The nanobody covered a patch of exposed strands and neighbouring loops on the pyridoxamine 5'-phosphate oxidase N-terminal domain-containing protein from a Chloroflexota bacterium. The strands offered mostly nonpolar side chains, and a loop beside them carried glutamates, a glutamine and a phenylalanine. The structures and binding outcomes here are all predictions, with no measured affinities behind them.

Target sequence: MTPEERESFLREHRLAVVGVERKHAPPQLSPVYYVMDGDDLLISTTATRAKAKVIRHDARVSVCVLGEQEPFPYLTVYGRGRIEVDGAVDVMMRIGEAMTGNPLPESMRPAIEERAKAEQRVVLRVTPESFFP

Starting nanobody: QVQLQESGGGLVQSGGSLRLSCAASRNDVTFLIMGWYRQAPGNQRELVASISLTGRINYVDSVKGRFTISRDIAENTVYLQMNSLNPEDTAVYYCKGLAIDGSSIRFYWGKGTQVTVSS

Modelled complex:
Amino acid sequence: MTPEERESFLREHRLAVVGVERKHAPPQLSPVYYVMDGDDLLISTTATRAKAKVIRHDARVSVCVLGEQEPFPYLTVYGRGRIEVDGAVDVMMRIGEAMTGNPLPESMRPAIEERAKAEQRVVLRVTPESFFP
Amino acid sequence: QVQLQESGGGLVQSGGSLRLSCAASRNDVTFLIMGWYRQAPGNQRELVASISLTGRINYVDSVKGRFTISRDIAENTVYLQMNSLNPEDTAVYYCKGLAIDGSSIRFYWGKGTQVTVSS
């Protein structure tokens, strides 16, 4: 896959599987939705979820971005994750746009803010270091 | 470990309808993509319809407007509503899913259910 094909693939898709390292077990895998911020992948997650706790101890992250149609192509991003405590509402709104194909109405923002607060949402930022293929 | 079980196949007259269901044996796995494939005698297995966890749906052209795929996420079940059936729809219909099962991701196939459309 060329760098241009890789960039296009990351922009075209939104479904991925995040893998985080576990000390004495195979990596933990979780389905996620993501959006791009420059070269970084942004994922909304909760501060109390196991993946957020693991990243604070071991920042290595794999993100397998999935094509959703036959023949189900994929791109694995190897990188480092960082938990950001701000910006979750904006990421949630951008993911909603990616899921629906349209920007979410700003009238939905107060409800999304309340949900983010109630669920203690944070942002997982993944900075790519390498790719497969 | 994860098993997919199809149901709802059978014999139906041309112009009729059938609804296929495919249930997973476990509710503690996440299916990223589920779909229906079919195989008529002498042919290769072909995609009929698929639905992803994001809600994206794809159909093969020959079934557009006649078939509707849907899923019940809580029940880990996928459905195929087949309307305006014709004899060319006669085939074994297979459920296929891509699932996360703990620390593994893999495809699973059902055993298939026969659909026969008489003229």
């Amino acid at each position: 896959m060329t760098p241009e094909e890789r960039e296009s693939f990351l922009r075209e898709h939104r479904l991925a599987v995040v893998g985080v390292e576990r000390k004495h077990a195979p990596p933990q895998l979780s389905p996620v939705y993501y959006v791009m911020d420059g070269d970084d992948l942004l994922i909304s997650t909760t501060a109390t979820r196991a993946k957020a706790k693991v990243i604070r101890h071991d920042a290595r992250v794999s993100v397998c971005v999935l094509g959703e149609q036959e023949p189900f192509p994929y791109l694995t991003v190897y990188g480092r994750g960082r938990i950001e405590v701000d910006g979750a509402v904006d990421v949630m709104m951008r993911i909603g746009e990616a899921m629906t194909g349209n920007p979410l109405p700003e009238s939905m923002r107060p409800a999304i803010e309340e949900r983010a607060k109630a669920e203690q949402r944070v942002v997982l930022r993944v900075t790519p270091e390498s790719f497969f293929p | 470990q994860v098993q997919l079980q199809e149901s709802g196949g059978g014999l139906v007259q041309s112009g009729g309808s059938l609804r296929l269901s495919c249930a997973a044996s476990r509710n503690d796995v996440t299916f990223l993509i589920m779909g229906w494939y079919r195989q008529a005698p002498g042919n290769q297995r072909e995609l009929v319809a698929s639905i992803s966890l994001t809600g994206r749906i794809n159909y093969v052209d020959s079934v557009k407007g006649r078939f509707t795929i849907s899923r019940d996420i809580a029940e880990n079940t996928v459905y195929l509503q087949m309307n305006s059936l014709n004899p060319e729809d006669t085939a074994v219909y297979y459920c296929k899913g891509l699932a996360i099962d703990g620390s593994s991701i893999r495809f699973y196939w059902g055993k298939g259910t026969q659909v026969t459309v008489s003229s």

Residues were numbered sequentially along each chain, without an antibody numbering scheme. At the start, binder residues T30 and L32 in CDR1, L53 in CDR2, and I100 and I105 in CDR3 lay over a surface that included target L15, V17, L29, P31 and L66. Polar CDR2 residues faced target E68 and Q69, and framework Y37 hydrogen-bonded to target E70. Each mutant was made from the incumbent, the best design up to that point, and compared with it.

T54S removed a methyl group from a CDR2 threonine that lay against target R14, L15, Y33, E68 and M99 and hydrogen-bonded to E68. The substitution was a predicted gain for binding, and the mutant became the incumbent. Serine kept the hydrogen bond and still touched target Y33 and M99. Elsewhere, binder L32 reached target P31, and binder N58 bonded to the backbone of target E68. The smaller side chain may have let the loop settle more comfortably while preserving the useful hydroxyl.

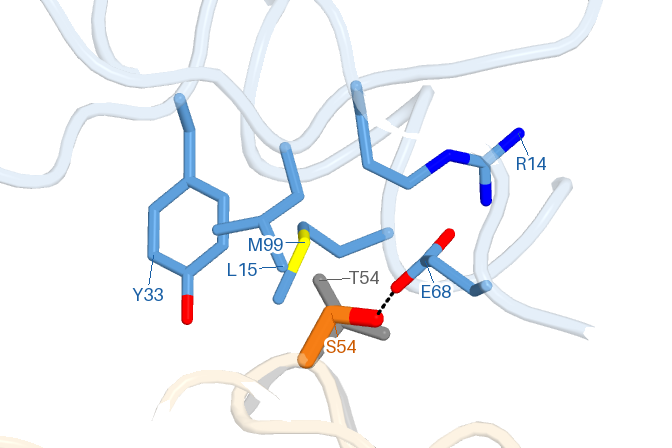
T54S beside target R14, L15, Y33, E68 and M99, with the old side chain in gray, the new one in orange and target residues in blue. Throughout, dashed lines are the polar contacts of just the one model drawn; only those that persist from model to model count as bonds in the text.

S52Q lengthened a CDR2 serine that touched target E68 and hydrogen-bonded to it. Under S52Q, predicted binding to the target was far worse, and serine stayed. The mutant could not be placed reliably on the target, so its contacts were unknown. Glutamine can also donate a hydrogen bond, but it was probably too long for a site so close to the glutamate.

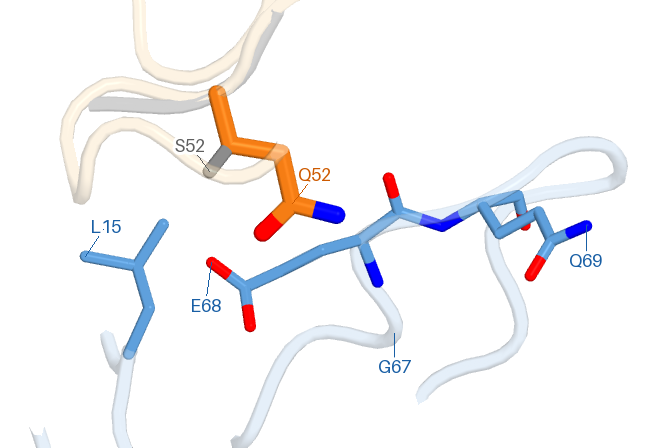
S52Q laid onto the earlier design's pose, with target L15, G67, E68 and Q69.

I33L replaced the CDR1 isoleucine that rested against target F72. On the matter of I33L, modelled binding suffered severely, and the substitution was dropped. No trustworthy arrangement of the complex emerged to explain the loss. Since the two side chains are similar in size and hydrophobicity, the position of the branch may have mattered, either against the target ring or within the nanobody itself.

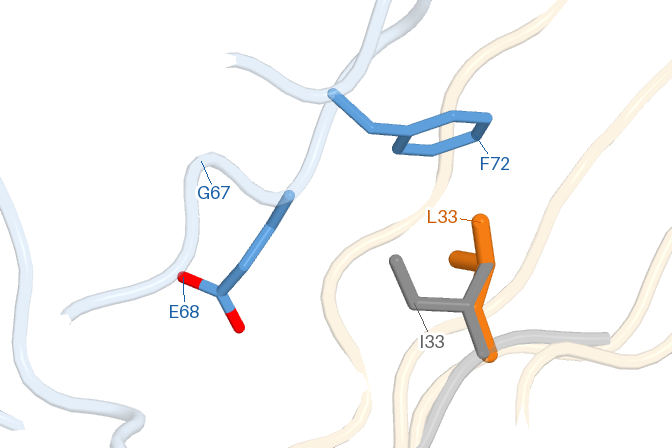
I33L superimposed on the earlier design's pose, near target G67, E68 and F72.

S52A took away the hydroxyl through which this CDR2 serine bonded to target E68. It was a loss for computed binding, and the incumbent stood. The binding geometry was too uncertain to assign new contacts. Alanine should fit wherever serine does, so the missing hydrogen bond was a likelier cause than crowding.

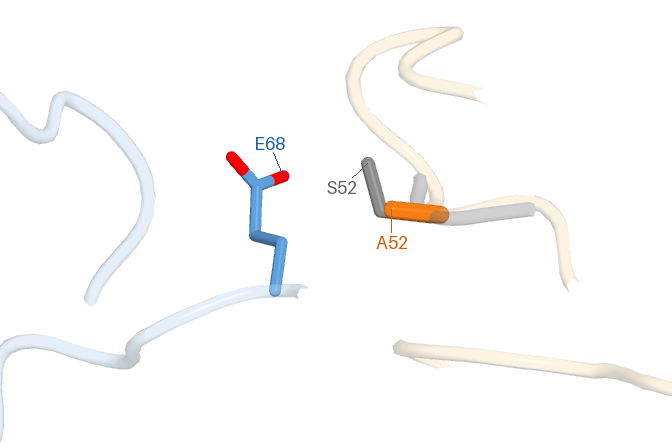
S52A next to target E68.

S103P put proline in CDR3, where serine had only grazed target R22, P26, P27 and L29. Under this substitution, binding was predicted to be far better, and T54S/S103P became the incumbent. The proline sat against target P26. Binder L32 shifted from target P31 to V17, binder I33 reached target L66, and binder L53 reached target P31. Meanwhile, target L29 lost its backbone hydrogen bond with binder G102 and its contact with binder I105. Proline restricts the backbone and offers a nonpolar ring, so it may have held CDR3 in a shape that seated the wider interface better.

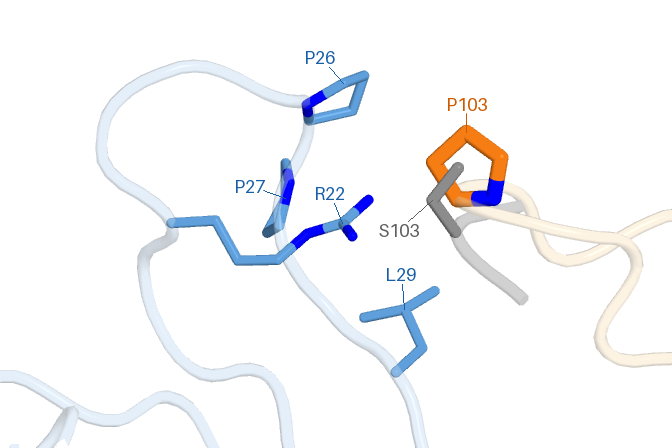
S103P among target R22, P26, P27 and L29.

N58S/F107W changed two loops at once. In CDR2, N58 had bonded to the backbone of target E68 and leaned on Q69; in CDR3, F107 had touched target F72. With this pair, predicted binding improved, and both substitutions were carried forward. Binder S58 hydrogen-bonded to target Q69, and W107 retained the contact with target F72. Framework L47 came against target E70, while binder I33 left target L66. The broader aromatic ring, the shorter polar side chain or both could have helped, and this mutant did not separate them.

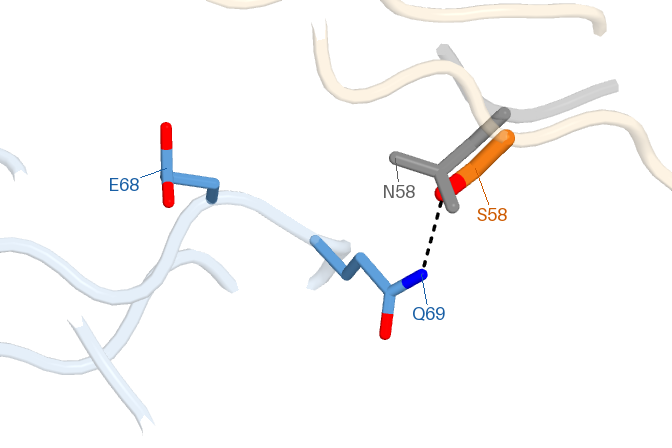
N58S with target E68 and Q69.

W107R exchanged the CDR3 tryptophan on target F72 for arginine. This was a large predicted loss for binding, so tryptophan remained. Arginine found no lasting contact with the target. A flexible, charged side chain was presumably a poor replacement for a broad ring beside the nonpolar phenylalanine.

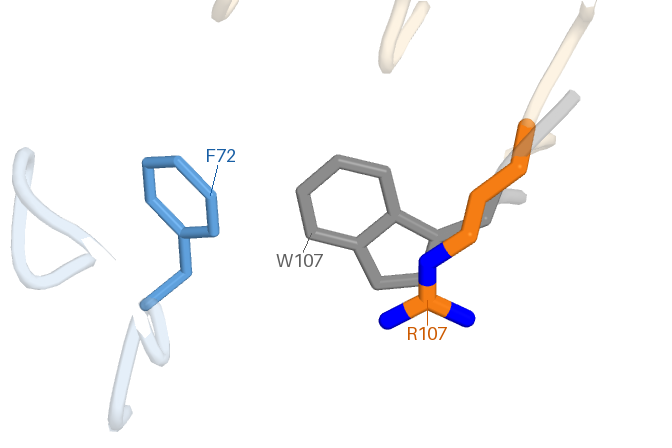
W107R beside target F72.

R56L removed a CDR2 arginine that formed a salt bridge with target E68, bonded to the backbone of target E12, and lay against both E68 and the like-charged target R14. Under R56L, computed binding was essentially unaffected, and the incumbent was kept. Leucine rested on target E68 and Q69. Losing the salt bridge may have been offset by the new packing and by relief from repulsion with R14.

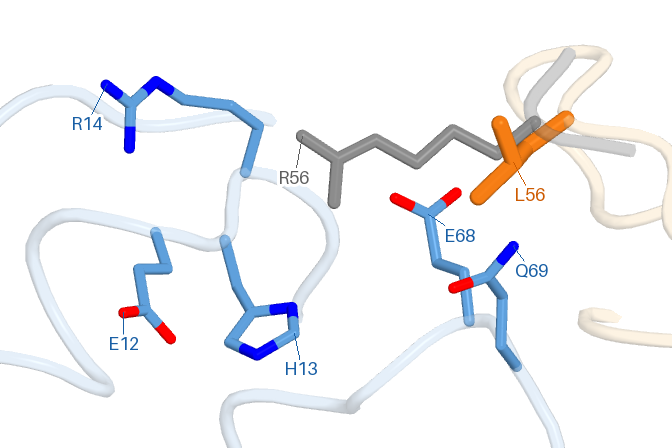
R56L with target E12, H13, R14, E68 and Q69.

R56M put a flexible, uncharged side chain in place of the same arginine, which touched target E12, R14 and E68. As for predicted binding, it hardly moved, and the substitution was not adopted. Methionine lay against target E68 and Q69, and binder I33 regained target L66. The result supported the inference that the arginine's charge brought little net benefit.

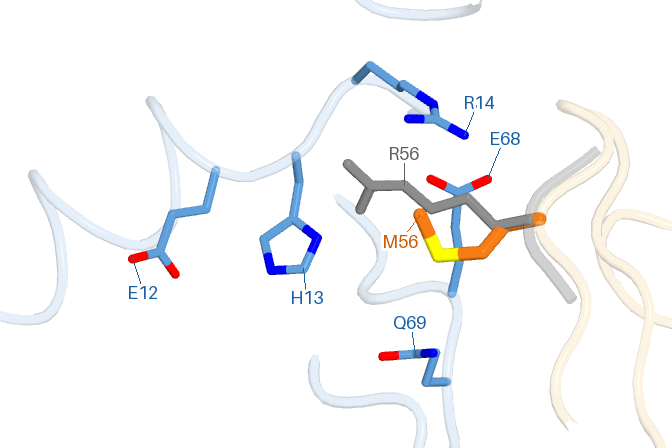
R56M near target E12, H13, R14, E68 and Q69.

W107N replaced the CDR3 ring that touched target F72 with a small amide. The substitution was a loss for modelled binding and was discarded. Asparagine, like arginine, made no persistent target contact. Because a neutral replacement also did poorly, the loss of aromatic packing seemed a better common explanation than charge alone.

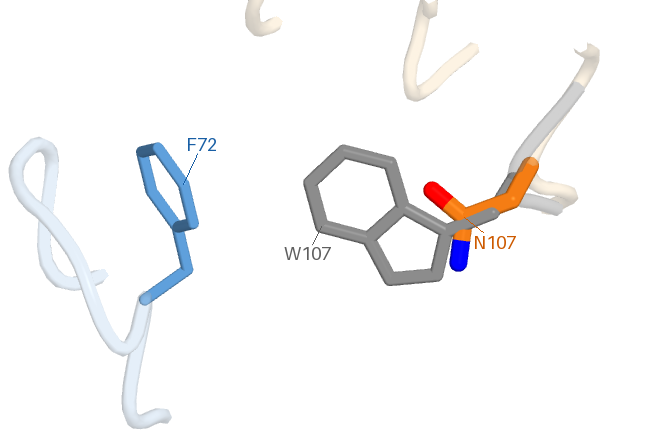
W107N next to target F72.

R56F introduced an aromatic ring where the CDR2 arginine met target E12, R14 and E68. Under R56F, expected binding was about the same, and arginine stayed. Phenylalanine settled against target E68 and Q69, while binder S58 lost its hydrogen bond to Q69. Position 56 appeared to have room for quite different shapes, and the S58 bond seemed dispensable, at least in this setting.

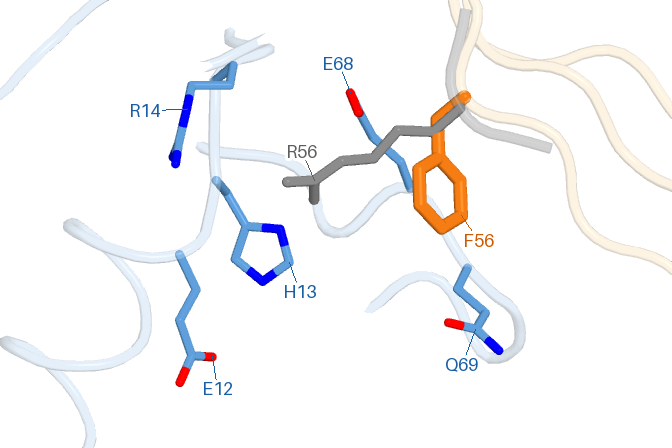
R56F among target E12, H13, R14, E68 and Q69.

L53F/R56K altered two CDR2 residues. L53 had touched target L15 and P31 and bonded through its backbone to target Y33, while R56 had engaged target E12, R14 and E68. On the matter of this pair, predicted binding was largely unaffected, and neither substitution was kept. F53 touched target L15, P31 and Y33 but lacked the backbone bond, and K56 lay on target E68 and Q69 without a salt bridge. Binder I33 gained target L66 and E68, and binder I100 lost target S30. Added packing may have balanced the lost polar bonds, although the individual effects were unresolved.

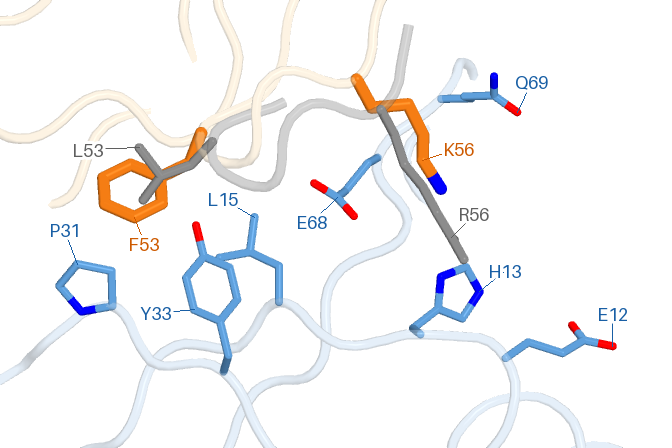
L53F/R56K with target E12, H13, L15, P31, Y33, E68 and Q69.

S58N/W107N restored asparagine where the CDR2 serine bonded to target Q69, and removed the CDR3 tryptophan from target F72. The combination was a large loss for predicted binding, leaving the incumbent in place. Binder N58 bonded to target Q69 and the E68 backbone and also leaned on Q69, whereas N107 had no stable partner. The drop exceeded that of W107N alone, which suggested that serine suited position 58 better, at least in this background, despite the asparagine's extra contacts.

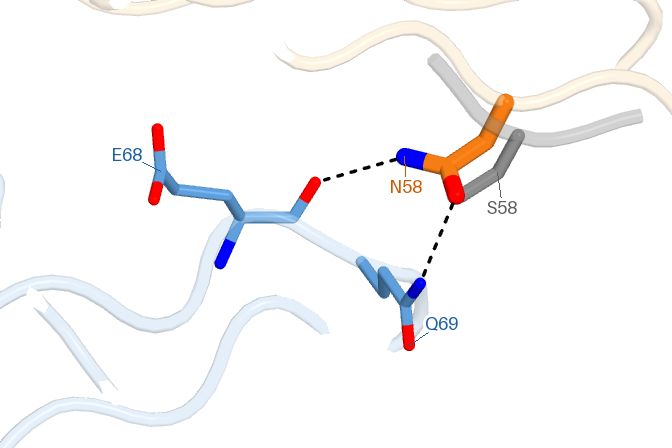
S58N beside target E68 and Q69.

I57L changed a CDR2 isoleucine that only brushed target Q69. Under I57L, modelled binding stayed about level, and isoleucine was retained. The new residue hydrogen-bonded to target Q69 through its backbone, with no evident benefit. The side chain itself probably contributed little to the interface.

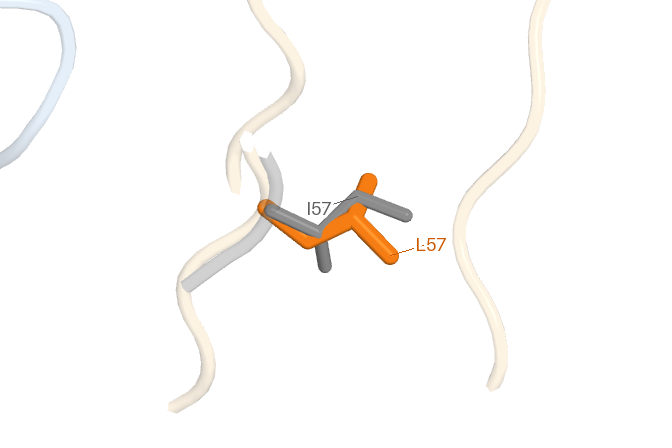
I57L in close-up, with no target residue near enough to be drawn.

S52N placed an amide where the CDR2 serine nestled against target E68 and hydrogen-bonded to it. Here predicted binding suffered greatly, and the substitution was rejected. Asparagine still bonded to target E68, but binder S54 lost its own bond to that glutamate and gained a backbone bond to target Y33. Binder S58 also lost its bond to target Q69. The larger residue seemed to disturb the surrounding polar network. Together with the glutamine and alanine results, this suggested that position 52 needed both small size and a hydroxyl.

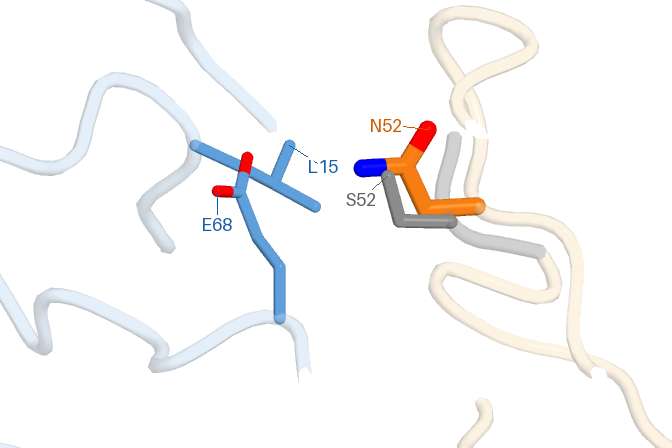
S52N with target L15 and E68.

P103L replaced the CDR3 proline that sat on target P26. The substitution was a computed loss for binding, and proline stayed. Leucine made only glancing contact with target R22, P27 and L29. The backbone bond between binder G102 and target L29 returned, and binder L32 left target V17. These features resembled the earlier state with serine, so the benefit of proline probably came from its ring and backbone constraint more than from hydrophobicity alone.

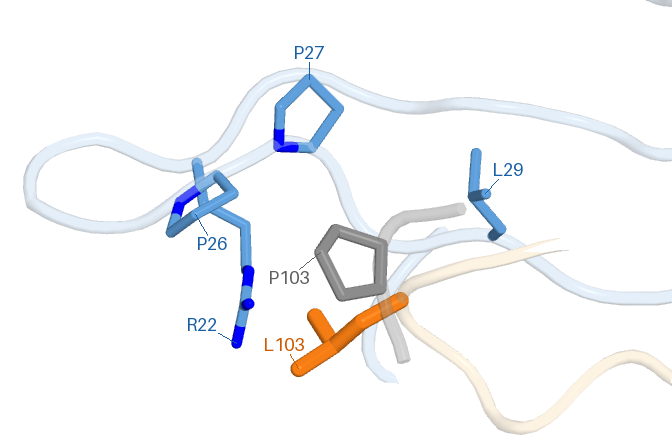
P103L near target R22, P26, P27 and L29.

The best design overall was T54S/N58S/S103P/F107W. It was predicted to bind far better than the starting nanobody, and its interface was modelled with confidence.

Final nanobody: QVQLQESGGGLVQSGGSLRLSCAASRNDVTFLIMGWYRQAPGNQRELVASISLSGRISYVDSVKGRFTISRDIAENTVYLQMNSLNPEDTAVYYCKGLAIDGPSIRWYWGKGTQVTVSS

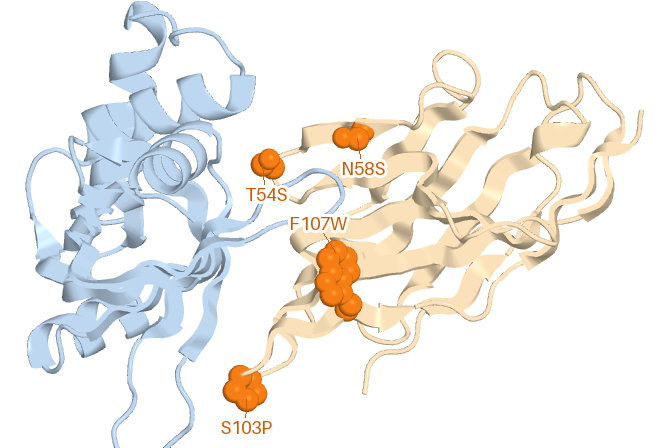
The whole final complex, with the target in pale blue, the binder in pale orange and the side chains of T54S/N58S/S103P/F107W as orange spheres.

The predictions favored a binder that covered the target's strands with nonpolar side chains. Binder L32, L53, L98, I100 and I105 did this over target L15, V17, L29, P31 and L66, although most of these positions were never varied. Target F72 was best served by isoleucine at binder position 33 and an aromatic ring at 107, and proline was preferred at binder position 103, against target P26.

Along the target's acidic loop, the predictions favored small hydroxyl side chains, with serines at binder positions 52 and 54 bonding to target E68 and, less certainly, serine at 58 facing target Q69. Binder position 56 accepted several large side chains, charged or not, and 57 tolerated leucine. The changes to avoid for predicted binding were enlarging binder S52 or removing its hydroxyl, moving the branch of I33, giving up P103, and placing a polar or charged side chain at 107 instead of the aromatic ring.